# Reading nanobody mutations against a cold shock protein

Target, a cold shock protein (possibly one domain of it): MATGTVDFFNDTGGYGFIDTEDSDEDVFFHMEDIDGPDLEEGQEVEFEIEQADKGPRAKNLTRL

Starting nanobody: QVQLVETGGGLVQPGGSLRLSCTASGFTISKSTMNWVRQAPGKGLEWLSGITGREGKIYYADSVKGRFTISRDNAKNTLYLQMNSLQPDDTAVYFCAKGPIFLGEYLSLEEALYYWGQGTQVTVSS

Modelled complex:
Amino acid sequence: MATGTVDFFNDTGGYGFIDTEDSDEDVFFHMEDIDGPDLEEGQEVEFEIEQADKGPRAKNLTRL
Amino acid sequence: QVQLVETGGGLVQPGGSLRLSCTASGFTISKSTMNWVRQAPGKGLEWLSGITGREGKIYYADSVKGRFTISRDNAKNTLYLQMNSLQPDDTAVYFCAKGPIFLGEYLSLEEALYYWGQGTQVTVSS
Repeated sequence: MATGTVDFFNDTGGYGFIDTEDSDEDVFFHMEDIDGPDLEEGQEVEFEIEQADKGPRAKNLTRL
Repeated sequence: QVQLVETGGGLVQPGGSLRLSCTASGFTISKSTMNWVRQAPGKGLEWLSGITGREGKIYYADSVKGRFTISRDNAKNTLYLQMNSLQPDDTAVYFCAKGPIFLGEYLSLEEALYYWGQGTQVTVSS
């Protein structure tokens, strides 16, 4: 369970990045990974980090 | 508001050196993964080097390893690229950019690096 802030969100492309102390690099998310209300840049979130071969990815993003 | 401003480009003779600077505002570079990318005339984007935010791990493309050195000055919120042994093939517009180094398959380089400066021209010519 990790927390962070949505640093970038491309609504048209359906993806974004989370700035978090729980990862050395920004954590990628896709719009489908959002659980509940939609997100916007600056939003604080809670999520799970999935370590994949291509870097960290967020799952089950919820607003805090 | 996020802004990246590159400086230090110019004309240099083969074998010469330049140091590029990238001053950031709107975020703290010491906590961000930062990258240098270049685009030669008529070519695509080429990733050159990156430094991760918290652990400060440094990576280089093979084409520049041993000649270029990435560094940062956290007090000035500034990223640097020291370029030595420059050759005509190094002629390009050089960009600094924020984004993760290892997300190529999810996104293109241009999509993964989500904040970009306007670039600075480096020309290596006799």

The site combines an aromatic patch (target Phe8, Tyr15, Phe17 and Phe28), an acidic stretch from Asp19 to Asp26, and a basic edge at Lys54 and Arg57. The nanobody meets it mainly through CDR2 and CDR3. Numbering runs sequentially along each chain, not by an antibody scheme, and every mutation is in the binder. All structures and binding outcomes here are computational estimates, and none has been measured.

## 1. p.Phe102Tyr/p.Gly104Ser

What do two added hydroxyl groups in CDR3 do?

Result: Predicted affinity is about the same, so the starting design remains the current lead. Binder Phe102 rests against target Glu25. Tyr102 also reaches target Lys54, Gly55 and Pro56, hydrogen bonding to the Pro56 backbone, while position 104 makes no steady contact either way. The extra contacts bring no evident benefit.

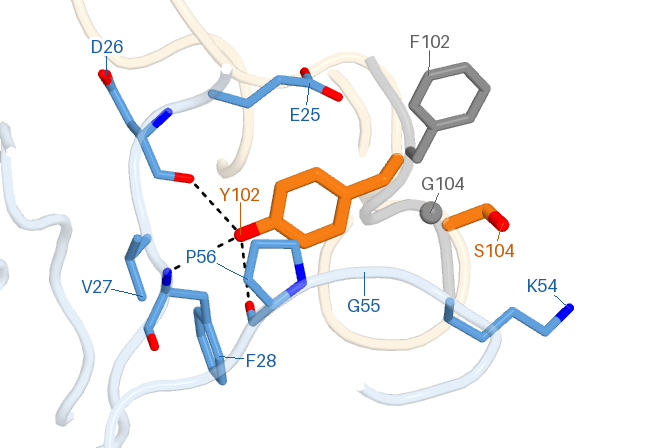
Close-up of p.Phe102Tyr/p.Gly104Ser, with old side chains gray, new ones orange and target residues, including Glu25 and Pro56, blue. Each close-up shows one of several predicted models, with close polar atoms joined by dashes; the text follows the consensus of the predictions, so the two can differ.

## 2. p.Thr33Arg/p.Pro100Tyr

How do larger side chains fare beside the acidic loop?

Result: The pair is expected to reduce affinity. In the current lead, Thr33 of CDR1 grazes target Asp24 and Glu25, and Pro100 of CDR3 sits against target Phe17 and Glu25. The variant cannot be placed reliably, so its contacts are unknown. Crowding at either position is plausible.

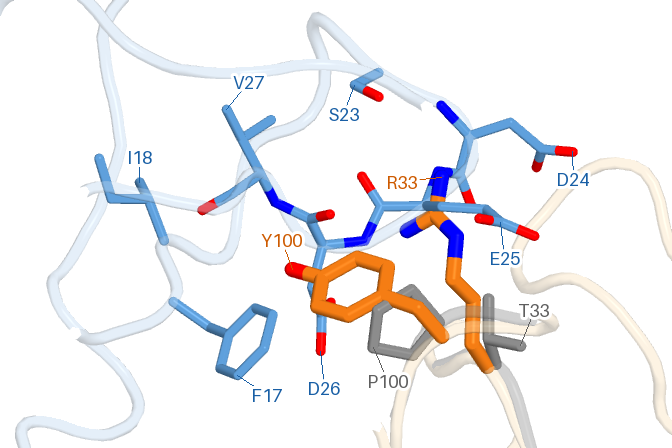
The p.Thr33Arg/p.Pro100Tyr variant laid onto the earlier pose, near target Phe17, Asp24 and Glu25.

## 3. p.Glu55His

What follows when a CDR2 acid becomes histidine?

Result: Predicted affinity falls. Binder Glu55 lies close to the like charge of target Asp24, yet also packs against it and shares a backbone hydrogen bond. Removing the repulsion looks attractive, but the histidine variant has no dependable pose, and the contacts do not explain why.

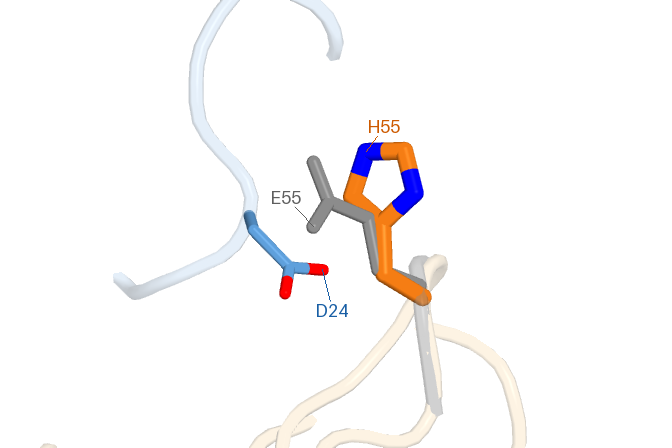
Close-up of p.Glu55His beside target Asp24.

## 4. p.Thr33Lys/p.Glu105Gln

Does a more positive binder suit this acidic target?

Result: These mutations are expected to reduce affinity. Binder Glu105 forms a salt bridge with target Lys54, which neutral glutamine cannot keep. Lysine at 33 would put a long side chain where threonine only brushes the acidic loop. Without a reliable model of the complex, neither can be singled out.

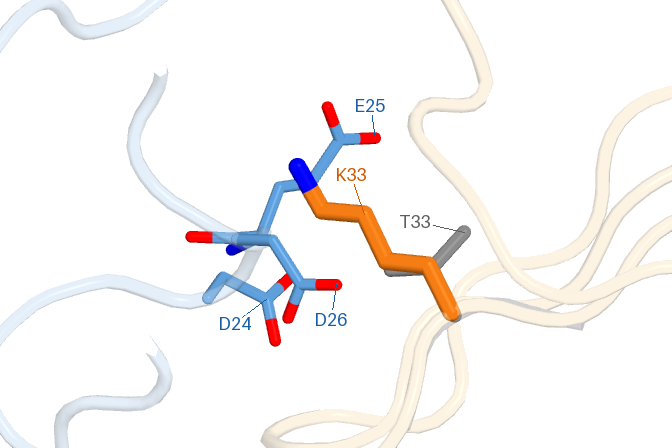
The p.Thr33Lys mutation superimposed on the earlier pose, with target Asp24, Glu25 and Asp26.

## 5. p.Gly53Ser/p.Leu107Asp

What comes of a serine in CDR2 and an aspartate in CDR3?

Result: Weaker binding is predicted, with no convincing placement. Binder Gly53 hardly meets target Asp24, whereas Leu107 lies on target Tyr15, Phe17 and Phe28. A carboxylate is probably costly to bury against those rings, though the serine may contribute.

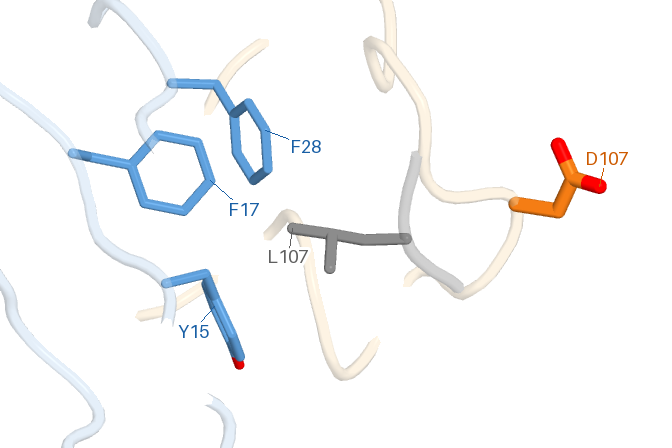
The p.Leu107Asp mutation overlaid on the earlier pose, with target Tyr15, Phe17 and Phe28.

## 6. p.Pro100Lys/p.Tyr114Glu

How does CDR3 respond to two new, opposite charges?

Result: They are expected to reduce affinity. Binder Pro100 and Tyr114 both touch target Phe17, and the tyrosine also contacts Phe8 and hydrogen bonds to Asp7 and Asp26. The variant's pose is uncertain, but charged groups seem poor substitutes for these two rings.

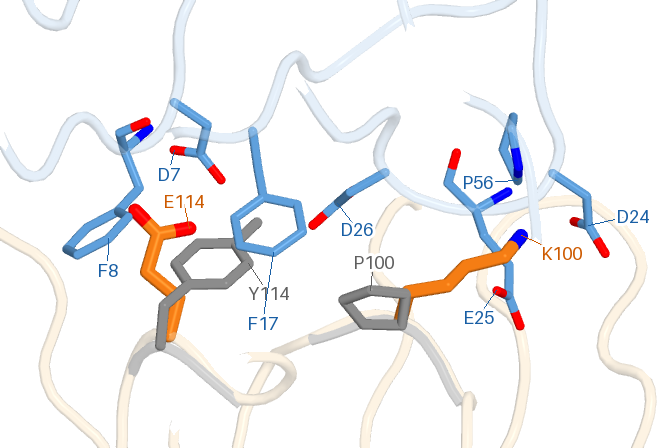
The p.Pro100Lys/p.Tyr114Glu variant on the earlier pose, near target Asp7, Phe8, Phe17 and Asp26.

## 7. p.Thr33Tyr/p.Tyr106Trp

What does extra aromatic bulk do?

Result: Modelled affinity drops, and no trustworthy pose emerges. In the current lead, Tyr106 leans on target Phe28 and Lys54, while Thr33 skims the acidic loop. Either replacement could be too large for its space.

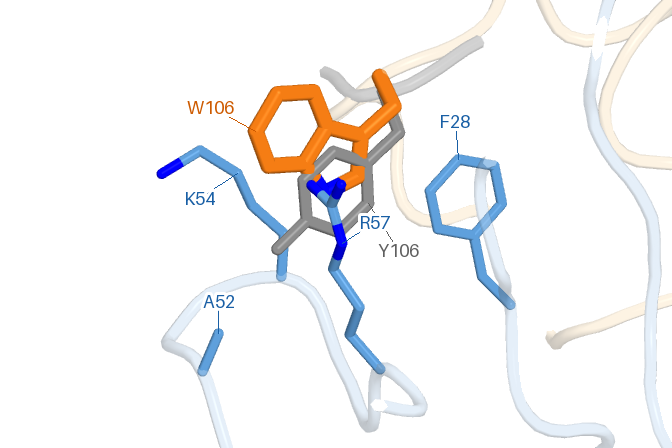
The p.Tyr106Trp mutation laid onto the earlier pose, with target Phe28, Lys54 and Arg57.

## 8. p.Leu103Asn/p.Glu111Trp

What if one CDR3 position turns polar and another aromatic?

Result: Affinity is expected to stay roughly level, and neither mutation is kept. Binder Leu103 packs against target Phe17 and Phe28, which Asn103 only grazes. Trp111 makes a backbone hydrogen bond with target Tyr15, which Glu111 scarcely touches, and binder Thr33 and Tyr106 gain hydrogen bonds too. Gains and losses may cancel.

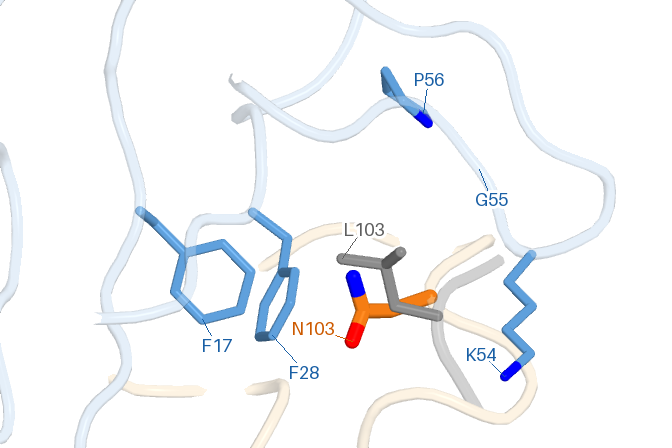
Close-up of p.Leu103Asn with target Phe17, Phe28 and Lys54.

## 9. p.Thr33Ala/p.Leu107Tyr

How does shrinking position 33 while enlarging 107 turn out?

Result: The combination is expected to reduce affinity and yields no reliable pose. Tyrosine may not fit where binder Leu107 nestles among target Tyr15, Phe17 and Phe28. Alanine also removes a hydroxyl near target Glu25, so the cause remains open.

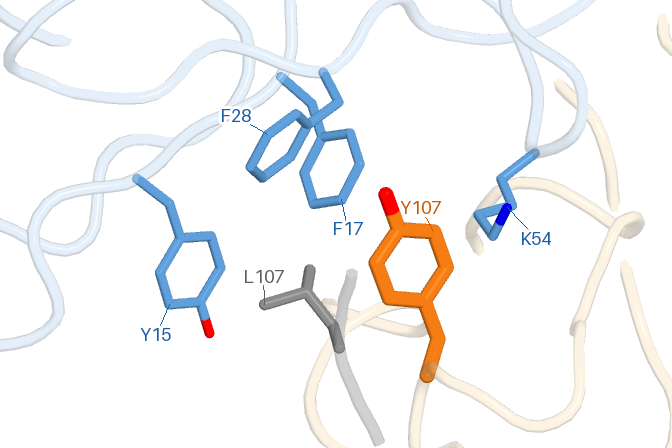
The p.Leu107Tyr mutation on the earlier pose, among target Tyr15, Phe17 and Phe28.

## 10. p.Ala112Arg/p.Tyr114Phe

What happens when late CDR3 gains an arginine and sheds a hydroxyl?

Result: This variant is expected to enhance affinity and becomes the current lead. Position 112 only brushes target Phe17, before and after. Phe114 gives up the tyrosine's hydrogen bonds to target Asp7 and Asp26, and packs against Asp7, Phe8 and Phe17. Elsewhere, binder Thr33 gains a hydrogen bond to target Glu25, and binder Glu111 settles against target Tyr15. The interface may seat better overall, although neither mutation is isolated.

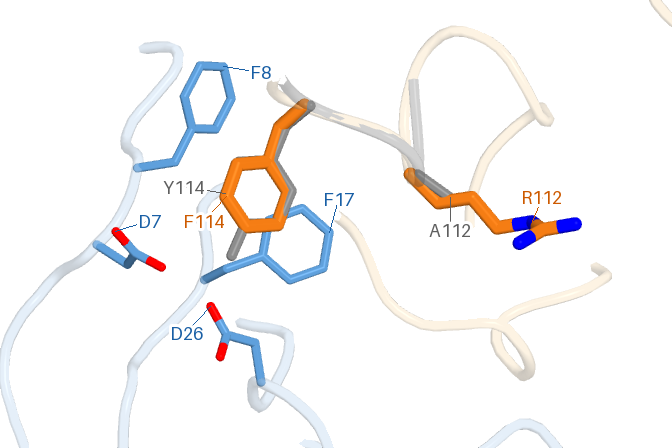
Close-up of p.Ala112Arg/p.Tyr114Phe with target Asp7, Phe8, Phe17 and Asp26.

## 11. p.Glu105Lys

What does reversing the charge at 105 do?

Result: Predicted affinity declines. Binder Lys105 still touches target Lys54, but a salt bridge has become a meeting of like charges, the likely cause. Binder Thr33 and Thr52 also lose contact with target Glu25.

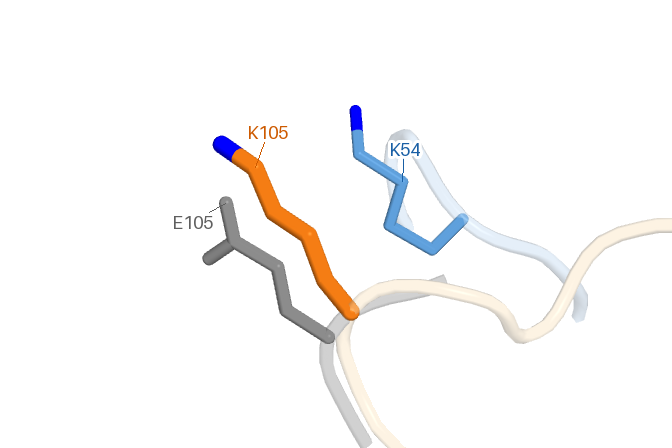
Close-up of p.Glu105Lys beside target Lys54.

## 12. p.Arg54Lys/p.Leu103Ile

Do two conservative swaps matter?

Result: Together they are expected to enhance affinity, and both carry forward. Binder Lys54 keeps the salt bridge that arginine makes with target Asp19, loses a hydrogen bond to the Thr20 backbone and adds packing against Asp24. Binder Ile103, like leucine, contacts target Phe17 and Phe28. New backbone hydrogen bonds link binder Phe102 to target Glu25 and binder Glu105 to target Lys54, although binder Tyr115 loses its bond to target Asp7. A closer CDR3 fit may be responsible.

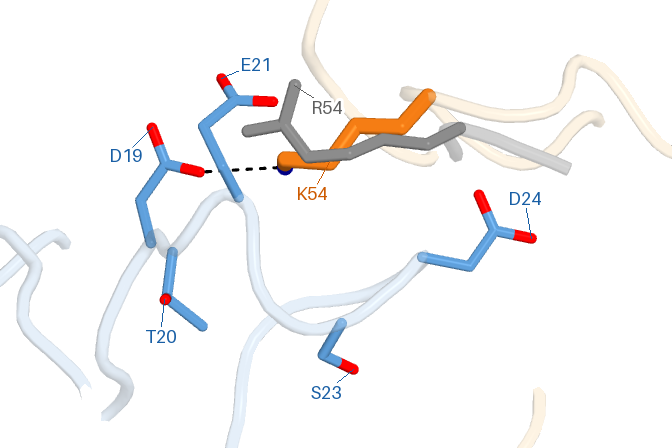
Close-up of p.Arg54Lys with target Asp19, Thr20, Glu21 and Asp24.

## 13. p.Phe114Ile

How does a branched side chain compare with a ring at 114?

Result: Isoleucine is expected to reduce affinity. It still meets target Phe8 and Phe17 but no longer reaches Asp7, and binder Tyr115 loses its packing against Phe8. A flat ring probably covers this surface better.

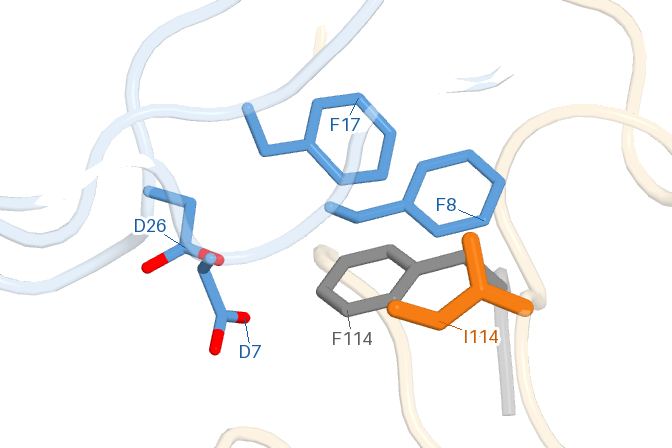
Close-up of p.Phe114Ile with target Asp7, Phe8 and Phe17.

## 14. p.Pro100Leu/p.Phe114Ile

What if leucine at 100 accompanies that isoleucine?

Result: Binding is again predicted to be weaker than in the current lead. Leu100 keeps proline's contacts and adds target Asp26, while Ile114 again misses Asp7. Binder Ile103 leaves target Phe17, and hydrogen bonds to the backbone of target Lys54 and Gly55 disappear. Leucine evidently does not make up for the missing ring.

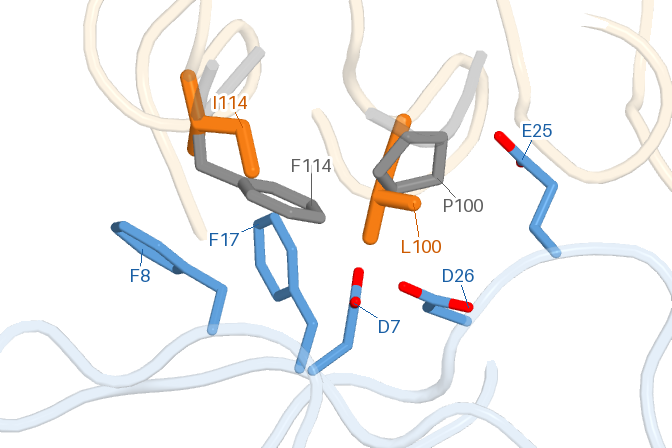
Close-up of p.Pro100Leu/p.Phe114Ile with target Phe8, Phe17, Glu25 and Asp26.

## 15. p.Pro100Gly/p.Phe114Tyr

How does glycine at 100 combine with a return to tyrosine at 114?

Result: The pair is expected to reduce affinity sharply. Tyr114 regains hydrogen bonds to target Asp7 and Asp26, but Gly100 loses Phe17 and hardly reaches Glu25. Binder Thr33 and Glu105 lose hydrogen bonds too. Glycine may loosen a loop that proline braces, though its share of the loss cannot be separated.

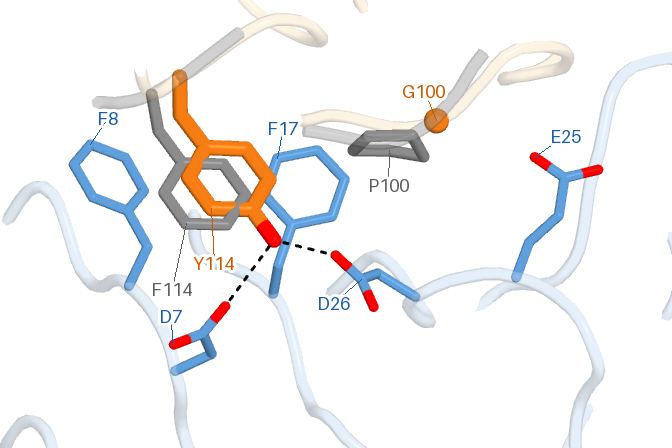
Close-up of p.Pro100Gly/p.Phe114Tyr with target Asp7, Phe17, Glu25 and Asp26.

## 16. p.Tyr106Asn

What follows when a small amide replaces the ring at 106?

Result: The mutation is expected to enhance affinity and is kept. Tyr106 contacts target Phe28, Lys54, Gly55 and Arg57, hydrogen bonding to the Gly55 backbone, whereas Asn106 merely grazes Lys54. The main-chain bond to target Lys54 passes from binder Glu105 to Ile103, which leaves target Phe17. Binder Thr33 and Pro100 gain packing against the acidic loop. Removing bulk may let CDR3 settle differently along the target's edge.

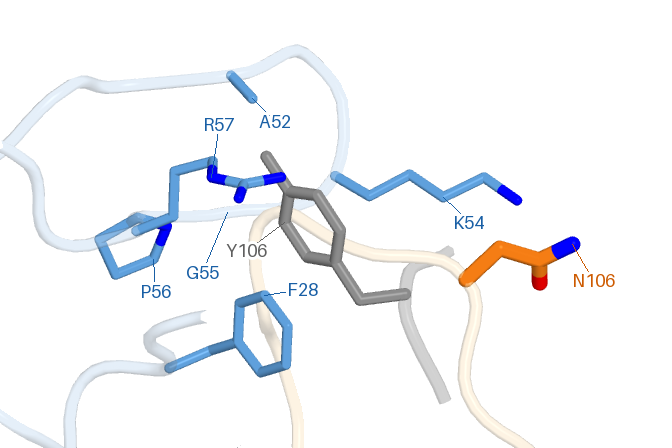
Close-up of p.Tyr106Asn with target Phe28, Lys54, Gly55 and Arg57.

## The final design and what the target wants

The best design carries p.Arg54Lys/p.Leu103Ile/p.Tyr106Asn/p.Ala112Arg/p.Tyr114Phe. Its interface is confidently modelled, and its predicted binding is far better than the starting nanobody's.

Final sequence: QVQLVETGGGLVQPGGSLRLSCTASGFTISKSTMNWVRQAPGKGLEWLSGITGKEGKIYYADSVKGRFTISRDNAKNTLYLQMNSLQPDDTAVYFCAKGPIFIGENLSLEERLFYWGQGTQVTVSS

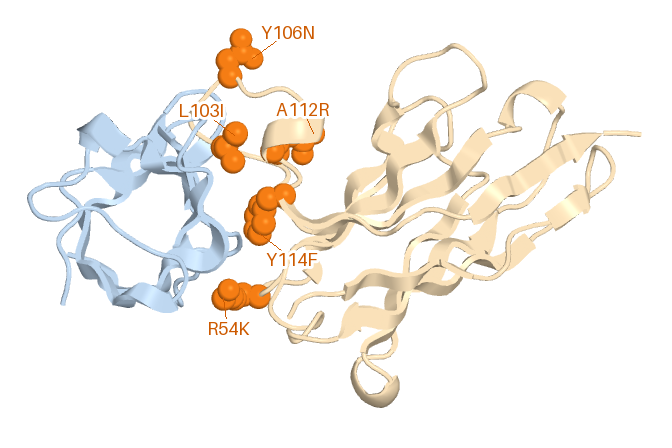
The whole final complex, with the target pale blue, the binder pale orange and side chains that differ from the start as orange spheres.

On the aromatic patch, the predictions favor nonpolar binder residues: proline at 100, aliphatic side chains at 103 and 107, and phenylalanine at 114, flanked by Tyr115. Along the acidic stretch, they favor small hydrogen-bonding residues, Thr33 and Thr52. Salt bridges join binder Lys54 to target Asp19 and binder Lys98 to target Asp7.

At the basic edge, the predictions favor an acid at binder position 105, which finally pairs with target Arg57, and a small residue at 106, with binder Ile103 and Gly104 bonding to the target backbone. They disfavor lysine at 105, isoleucine at 114 and histidine at 55. Every variant replacing Thr33, Pro100 or Leu107 is also predicted to bind more weakly, although each carries a second mutation.